Scientist: What surface does the binder cover on our target, an antibiotic biosynthesis monooxygenase from Bacteroidota? The binder is a nanobody, and both chains are numbered sequentially.

The target sequence, possibly a single domain: MSLPKNNFYAVIFSSTKNDTLEGYAEMDEITMNLAKEQPGYLGYESVNHENKGIFISYWESMDAIENWRKNATHQMAKSNAKNWYKRYLSQICLVESSHLFEKE

The starting nanobody: EVQLVESGGGLVQAGGSLRLSCAASGSLSGIAFMGWYRQAPGKQRVVVASISSRGATNYSNSVKGRFTISRDNAKNTVYLQMNSLKPEDTAVYYCWLLFKSGTEYWGQGTQVTVSS

Predicted complex (target, then binder):
């Protein structure tokens, strides 16, 4: 994952899952793979702990995010989200600066 | 290769019912979801209902309680029973199929027109 230093977007999806997740794993895998193919996709980070998750996707532009929102498979995933989550929050953020450190 | 053939659209009075059918044929191993979308004139195509490979159903808020999605696995057919139809349900309805690989297929669309 290679991110710009600034002027790109992060979509932060914070969630608490239901006890029953019929169809979640399949749709999550399919949507993750489709997102990687979308114009303007830059990558993602995710962490999960118990039934809570934070998933951050990175995008070049608002246009890229909007085109992803219109994607039919992504629409289906979002329409099923009420079956999988007790709550969720989606936030679109402009990343104004970045600092990367990696240990060799 | 996969083909989807829709049927059952037409003109109906408000309050009426229609049943849409979508027959799937071809290489059908690995289906994750089947569903229906609709596109009203001048509007974006939006999801109406879905059914997973294990039978879990979901509905948009605008159709919940009025529409029922079901499937017949022996015939590889998905149905949309549409009751209590309203003029705002007027749209082209598309059958949709999503494989676990991420490949999707669309039907040709069938017109549903609900007159007041």
């Amino acid at each position: 994952m290679s991110l710009p230093k600034n002027n790109f977007y992060a979509v932060i999806f914070s969630s608490t899952k239901n006890d029953t997740l019929e169809g979640y794993a399949e749709m999550d895998e399919i949507t993750m793979n489709l997102a990687k193919e979308q114009p303007g996709y830059l990558g993602y980070e995710s962490v999960n702990h118990e039934n809570k998750g934070i998933f951050i996707s990175y995008w070049e532009s608002m246009d890229a995010i909007e085109n992803w929102r219109k994607n039919a498979t992504h629409q289906m995933a979002k329409s099923n989200a009420k079956n999988w989550y007790k709550r969720y929050l989606s936030q679109i953020c402009l990343v104004e600066s970045s600092h990367l450190f990696e240990k060799e | 290769e996969v083909q989807l053939v829709e049927s059952g659209g037409g003109l109906v009075q408000a309050g009426g019912s229609l049943r849409l059918s979508c027959a799937a044929s071809g290489s059908l191993s690995g289906i994750a979801f089947m569903g229906w979308y609709r596109q009203a004139p001048g509007k974006q195509r939006v999801v109406v209902a879905s059914i997973s490979s294990r039978g879990a159903t979901n509905y948009s808020n605008s159709v919940k309680g009025r529409f029922t999605i079901s499937r017949d696995n022996a015939k590889n057919t998905v149905y949309l029973q549409m009751n209590s139809l309203k003029p705002e349900d007027t749209a082209v309805y598309y059958c949709w199929l999503l494989f676990k690989s991420g490949t999707e297929y669309w039907g040709q669309g069938t017109q549903v027109t609900v007159s007041s």

Colleague: It covers a mostly helical surface, where the target's M27, I30, A72, T73 and M76 form a largely nonpolar patch bordered by E22, E26, Q75, S79 and N80. The binder's F33, Y37, W96 and L98 lie against that patch, while its CDR2 reaches the polar rim. The structures and every effect on binding come from a prediction model's assessment of the interface, not from measurement.

Scientist: Each round makes a replacement in the binder's best design so far, the template. What does A56→T in CDR2 do?

Colleague: It is about level by the score, so the template stays. Alanine only grazes the target's E22, whereas threonine hydrogen-bonds to it. Meanwhile, the binder's N58 trades its bonds to target S79 for one to N80, and its F33 leaves target G23, so gains and losses may cancel.

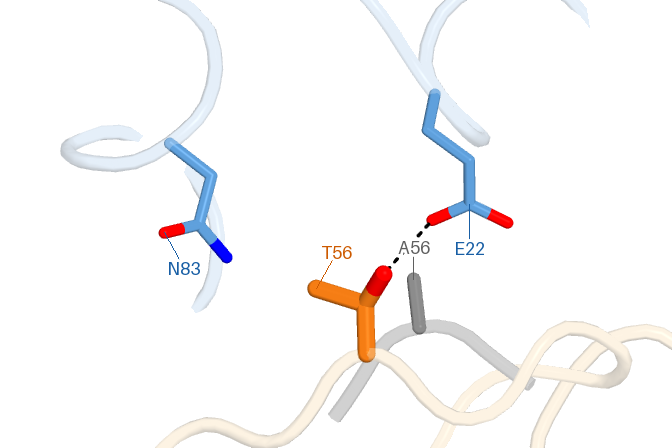
A56→T near target E22 and N83, with the old side chain gray, the new one orange and target residues blue. In every panel, a dashed line is a polar contact in that particular model; the text counts only contacts that most of the models share.

Scientist: And N58→D, in the same loop?

Colleague: That is expected to be a weaker binder. Asparagine hydrogen-bonds to target S79 and rests against N80, but the variant has no reliable placement. Aspartate cannot donate hydrogen bonds as the amide can, which may matter at this short reach.

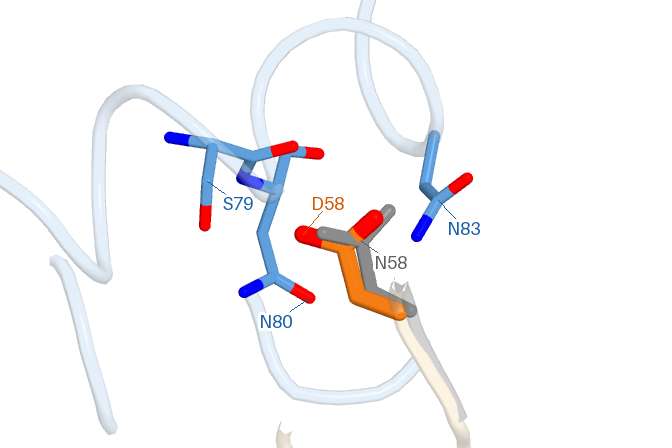
N58→D laid onto the earlier pose, near target S79, N80 and N83.

Scientist: What about S29→F in CDR1?

Colleague: It is inferior by the score. The serine makes no lasting contact with the target, and the variant's docking is uncertain, so contacts don't explain the result.

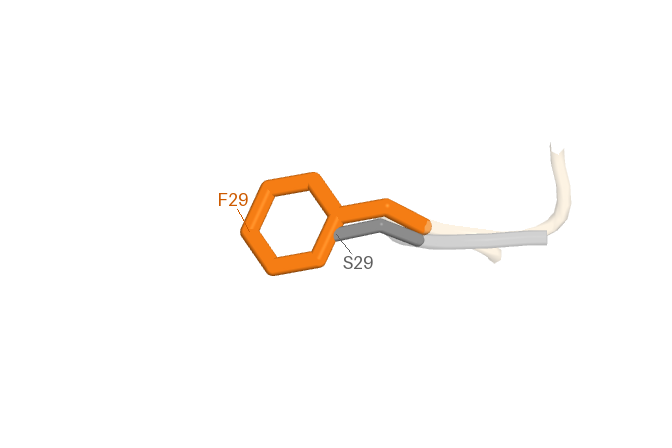
S29→F laid onto the earlier pose, with no target residue close enough to draw.

Scientist: How does E104→S in CDR3 fare?

Colleague: It is far superior by the score and becomes the template. Glutamate only brushes the target's A72 and T73, and serine makes no steady contact. Elsewhere, the binder's F33 gains target M76 and loses G23, its V47 leaves M76, and its N58 loses a bond to S79. Perhaps the benefit lies in removing an unpartnered charge beside the nonpolar patch.

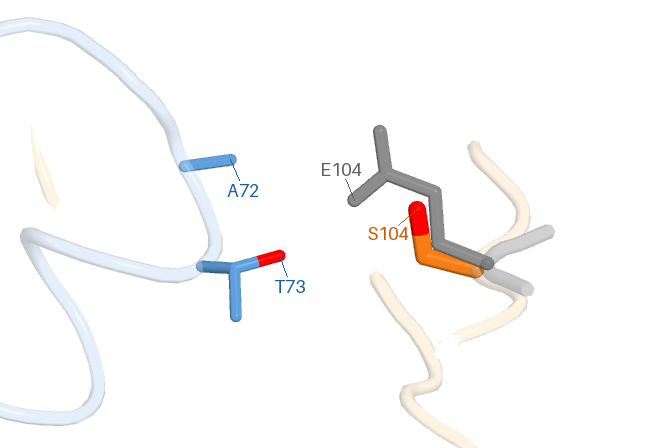
E104→S beside target A72 and T73.

Scientist: What happens with G35→R in CDR1?

Colleague: We expect a much weaker binder. Glycine just reaches target M76, and with arginine no dependable complex emerges. A long, charged side chain probably has no room there.

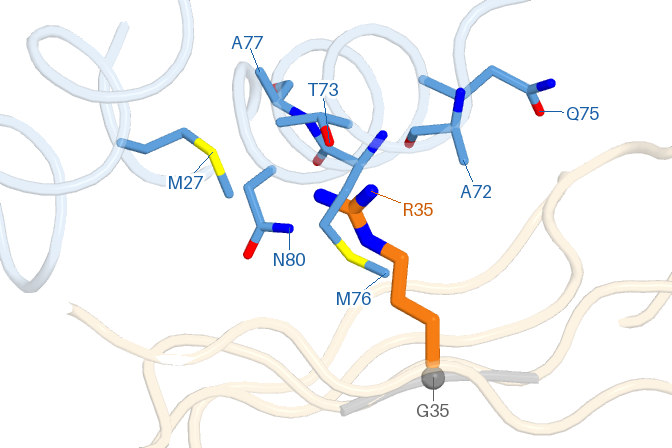
G35→R laid onto the earlier pose, among target residues including M27, T73 and M76.

Scientist: And L98→R in CDR3?

Colleague: By the score it is far inferior. Leucine nestles against the target's M27, I30 and T73, while the arginine variant finds no convincing position. That greasy site seems to offer nothing to balance a charge.

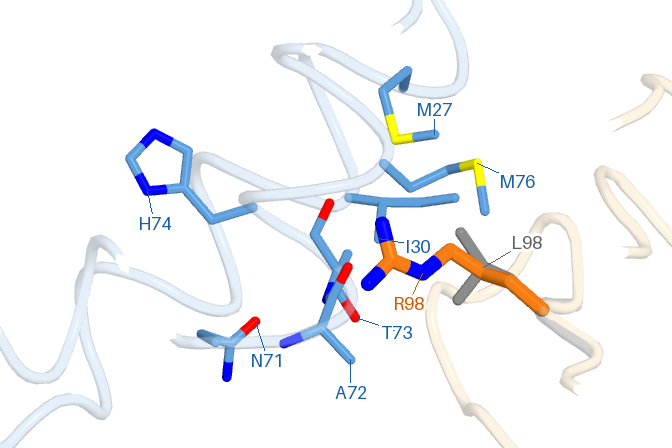
L98→R laid onto the earlier pose, near target residues including M27, I30 and T73.

Scientist: What does F33→Y in CDR1 give?

Colleague: It is expected to be a stronger binder, and it joins S104 in the template. Both rings lie against the target's M27, M76 and N80, while the binder's S50 and S52 lose hydrogen bonds to target N80 and E22, respectively. A hydroxyl might suit the edge of the patch, but the contacts don't account for the gain.

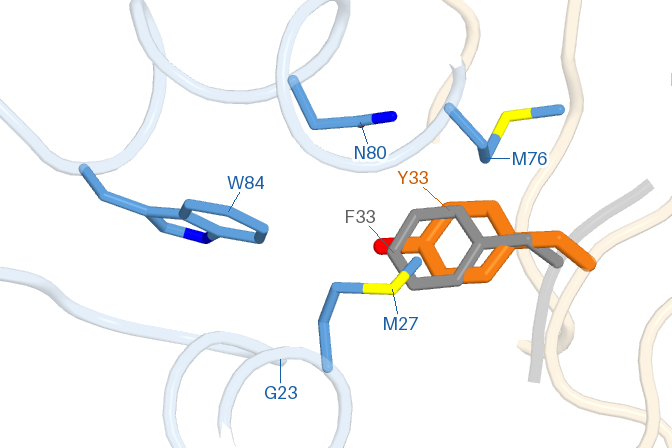
F33→Y near target G23, M27, M76, N80 and W84.

Scientist: Then Y33→N at that position?

Colleague: That is far inferior by the score. Tyrosine spans the target's two methionines and N80, and asparagine leaves the binding mode unresolved. A small polar group presumably cannot replace the broad surface that either aromatic ring supplies.

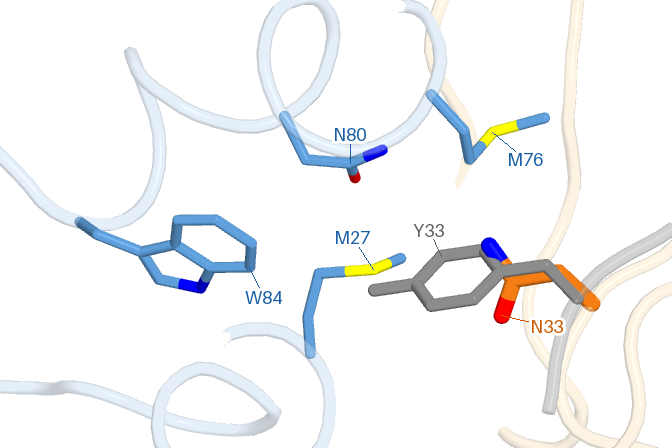
Y33→N laid onto the earlier pose, near target M27, M76, N80 and W84.

Scientist: How about S50→V in CDR2?

Colleague: A much weaker binder is expected. Serine sits against target M76, and the valine variant has no trustworthy pose. Although valine normally suits methionine, its branch may be too bulky here.

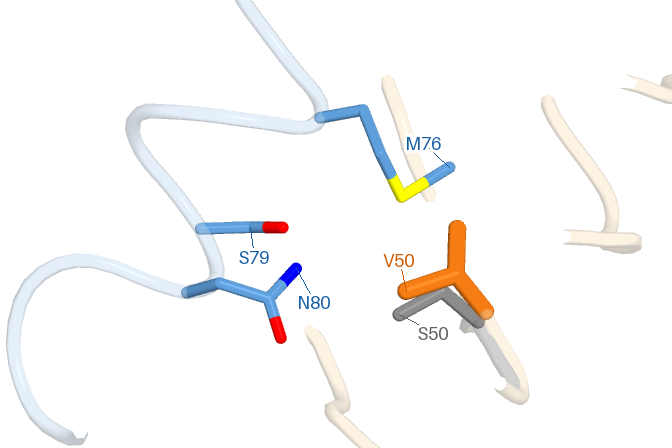
S50→V laid onto the earlier pose, near target M76, S79 and N80.

Scientist: What comes of A32→R in CDR1?

Colleague: It proves far inferior by the score. Alanine lightly touches target E26, which arginine could in principle pair with, but the variant cannot be placed with confidence. Crowding may outweigh any attraction.

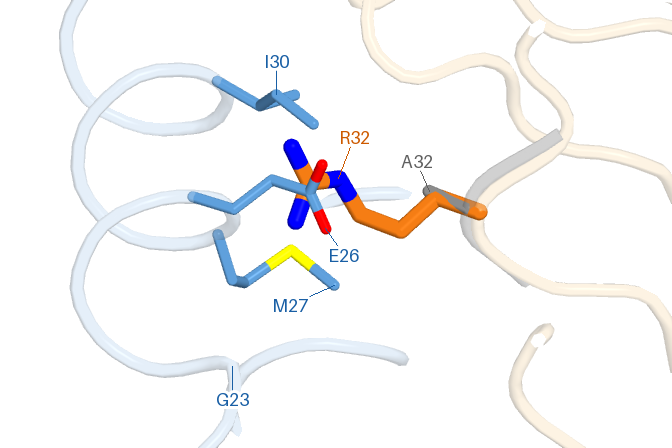
A32→R laid onto the earlier pose, near target G23, E26, M27 and I30.

Scientist: And L98→I?

Colleague: It is expected to be a much weaker binder. Isoleucine keeps the target's I30 and T73 but misses M27. The binder's Y33 also leaves target N80, and its N58 switches a hydrogen bond from N80 to the backbone of S79. Isoleucine branches closer to the main chain than leucine, so shape seems to matter as well as greasiness.

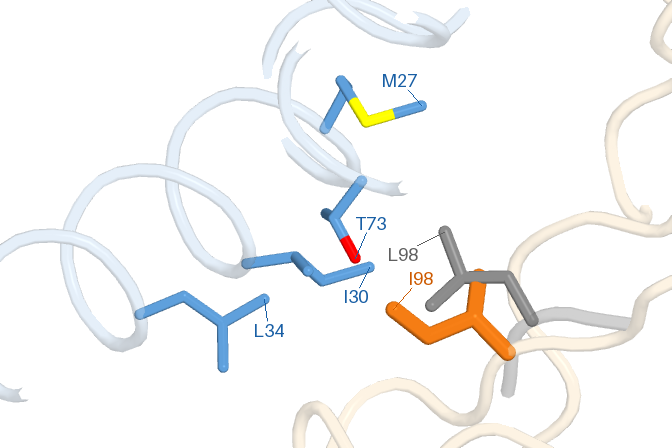
L98→I near target M27, I30, L34 and T73.

Scientist: What does L98→N do?

Colleague: The score rates it far inferior. No reliable arrangement replaces leucine's packing on target M27, I30 and T73. Asparagine branches like leucine, but its amide would probably shed water without finding good partners.

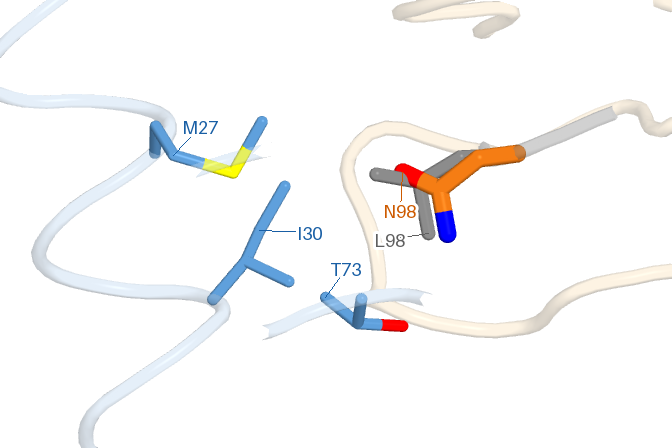
L98→N laid onto the earlier pose, near target M27, I30 and T73.

Scientist: And L98→D?

Colleague: This too is expected to be a much weaker binder, with no settled pose to preserve leucine's contacts. Together with arginine, it suggests that the site rejects charge of either sign.

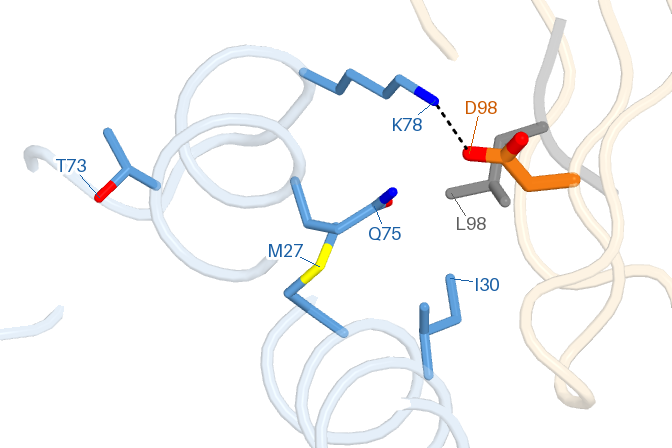
L98→D with target M27, I30, T73, Q75 and K78.

Scientist: How does N58→E compare with the template?

Colleague: It is roughly equal by the score and isn't carried forward. Both side chains rest on target N80, but asparagine hydrogen-bonds to N80 and glutamate to N83. Negative charge alone therefore doesn't explain the aspartate result; glutamate's extra length may let it find another partner.

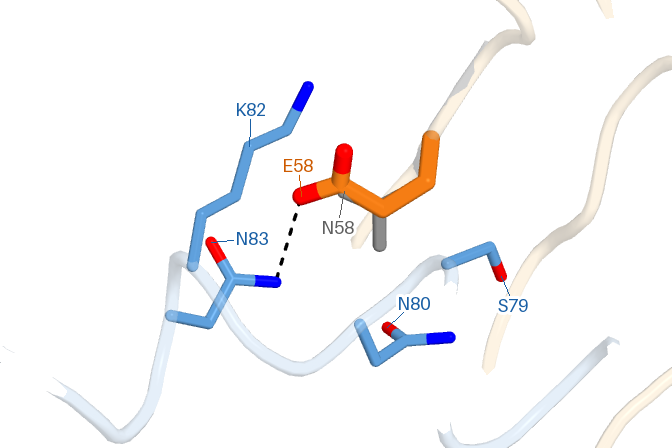
N58→E near target S79, N80, K82 and N83.

Scientist: What about S50→Y?

Colleague: It is far inferior by the score. Where serine fits against target M76, tyrosine yields no credible docking. As with valine, the likely trouble is limited space.

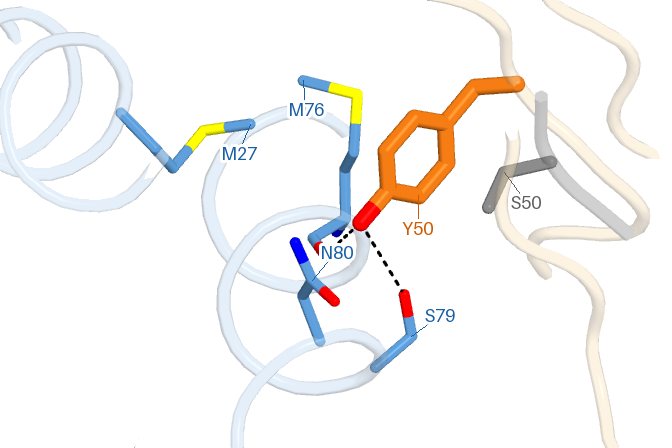
S50→Y with target M27, M76, S79 and N80.

Scientist: And M34→V in CDR1?

Colleague: We expect a stronger binder, and this becomes the template. Methionine has no steady target contact, and valine only skims target M76, which hardly explains the gain. This position usually points into the nanobody's core, so valine may act by adjusting the neighbouring Y33.

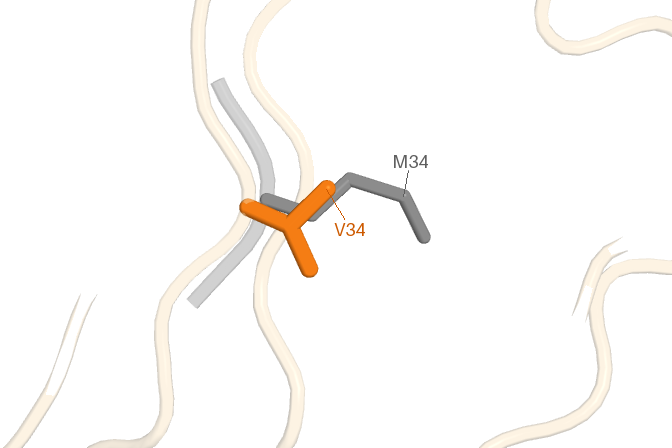
M34→V, with no target residue close enough to draw.

Scientist: What does L98→R do on this template?

Colleague: Again it is far inferior by the score. Leucine still packs against target M27, I30 and T73, and the arginine variant remains without a secure placement, so V34 doesn't appear to make charge acceptable there.

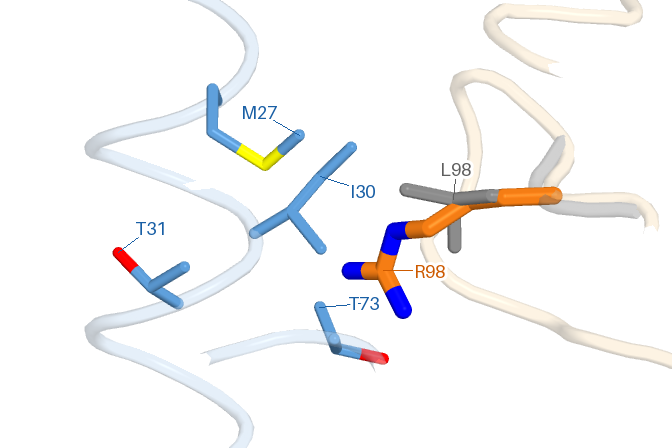
L98→R laid onto the earlier pose, near target M27, I30, T31 and T73.

Scientist: Which design comes out best overall?

Colleague: The one carrying E104→S, F33→Y and M34→V. It is expected to be a much stronger binder than the start, though its predicted interface is only moderately confident.

Its sequence is: EVQLVESGGGLVQAGGSLRLSCAASGSLSGIAYVGWYRQAPGKQRVVVASISSRGATNYSNSVKGRFTISRDNAKNTVYLQMNSLKPEDTAVYYCWLLFKSGTSYWGQGTQVTVSS

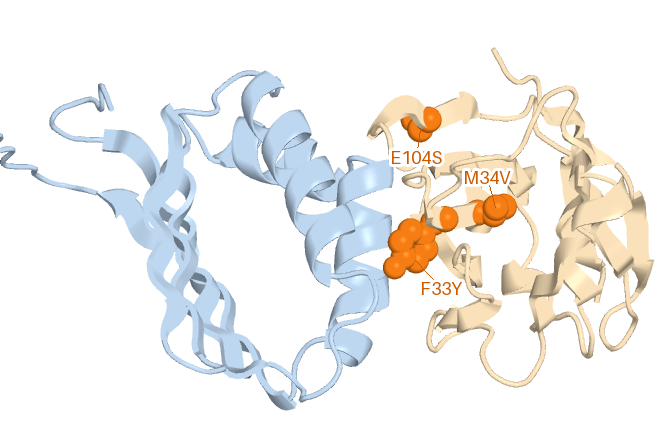
The whole final complex, with the target pale blue, the binder pale orange and the side chains that differ from the start as orange spheres.

Scientist: So what does this target want from a binder?

Colleague: The predictions favor close, uncharged packing on its helical patch. That means leucine at binder position 98 against target M27, I30 and T73, and an aromatic ring at 33, preferably tyrosine, across target M27, M76 and N80. The binder's Y37, W96 and W106 cover target A72, the first two also reaching M76, and its R45 and V47 make backbone hydrogen bonds to target Q75, though none of these was varied.

They also favor small residues at binder positions 32, 35 and 50, valine at 34, and serine over glutamate at 104. At the polar rim, binder position 58 takes asparagine or glutamate, and an added hydrogen bond at 56 brings no net gain. The things to avoid are phenylalanine at 29, aspartate at 58, a small polar residue in place of the ring at 33, bulk in the tight positions, and charge, polarity or altered branching at 98.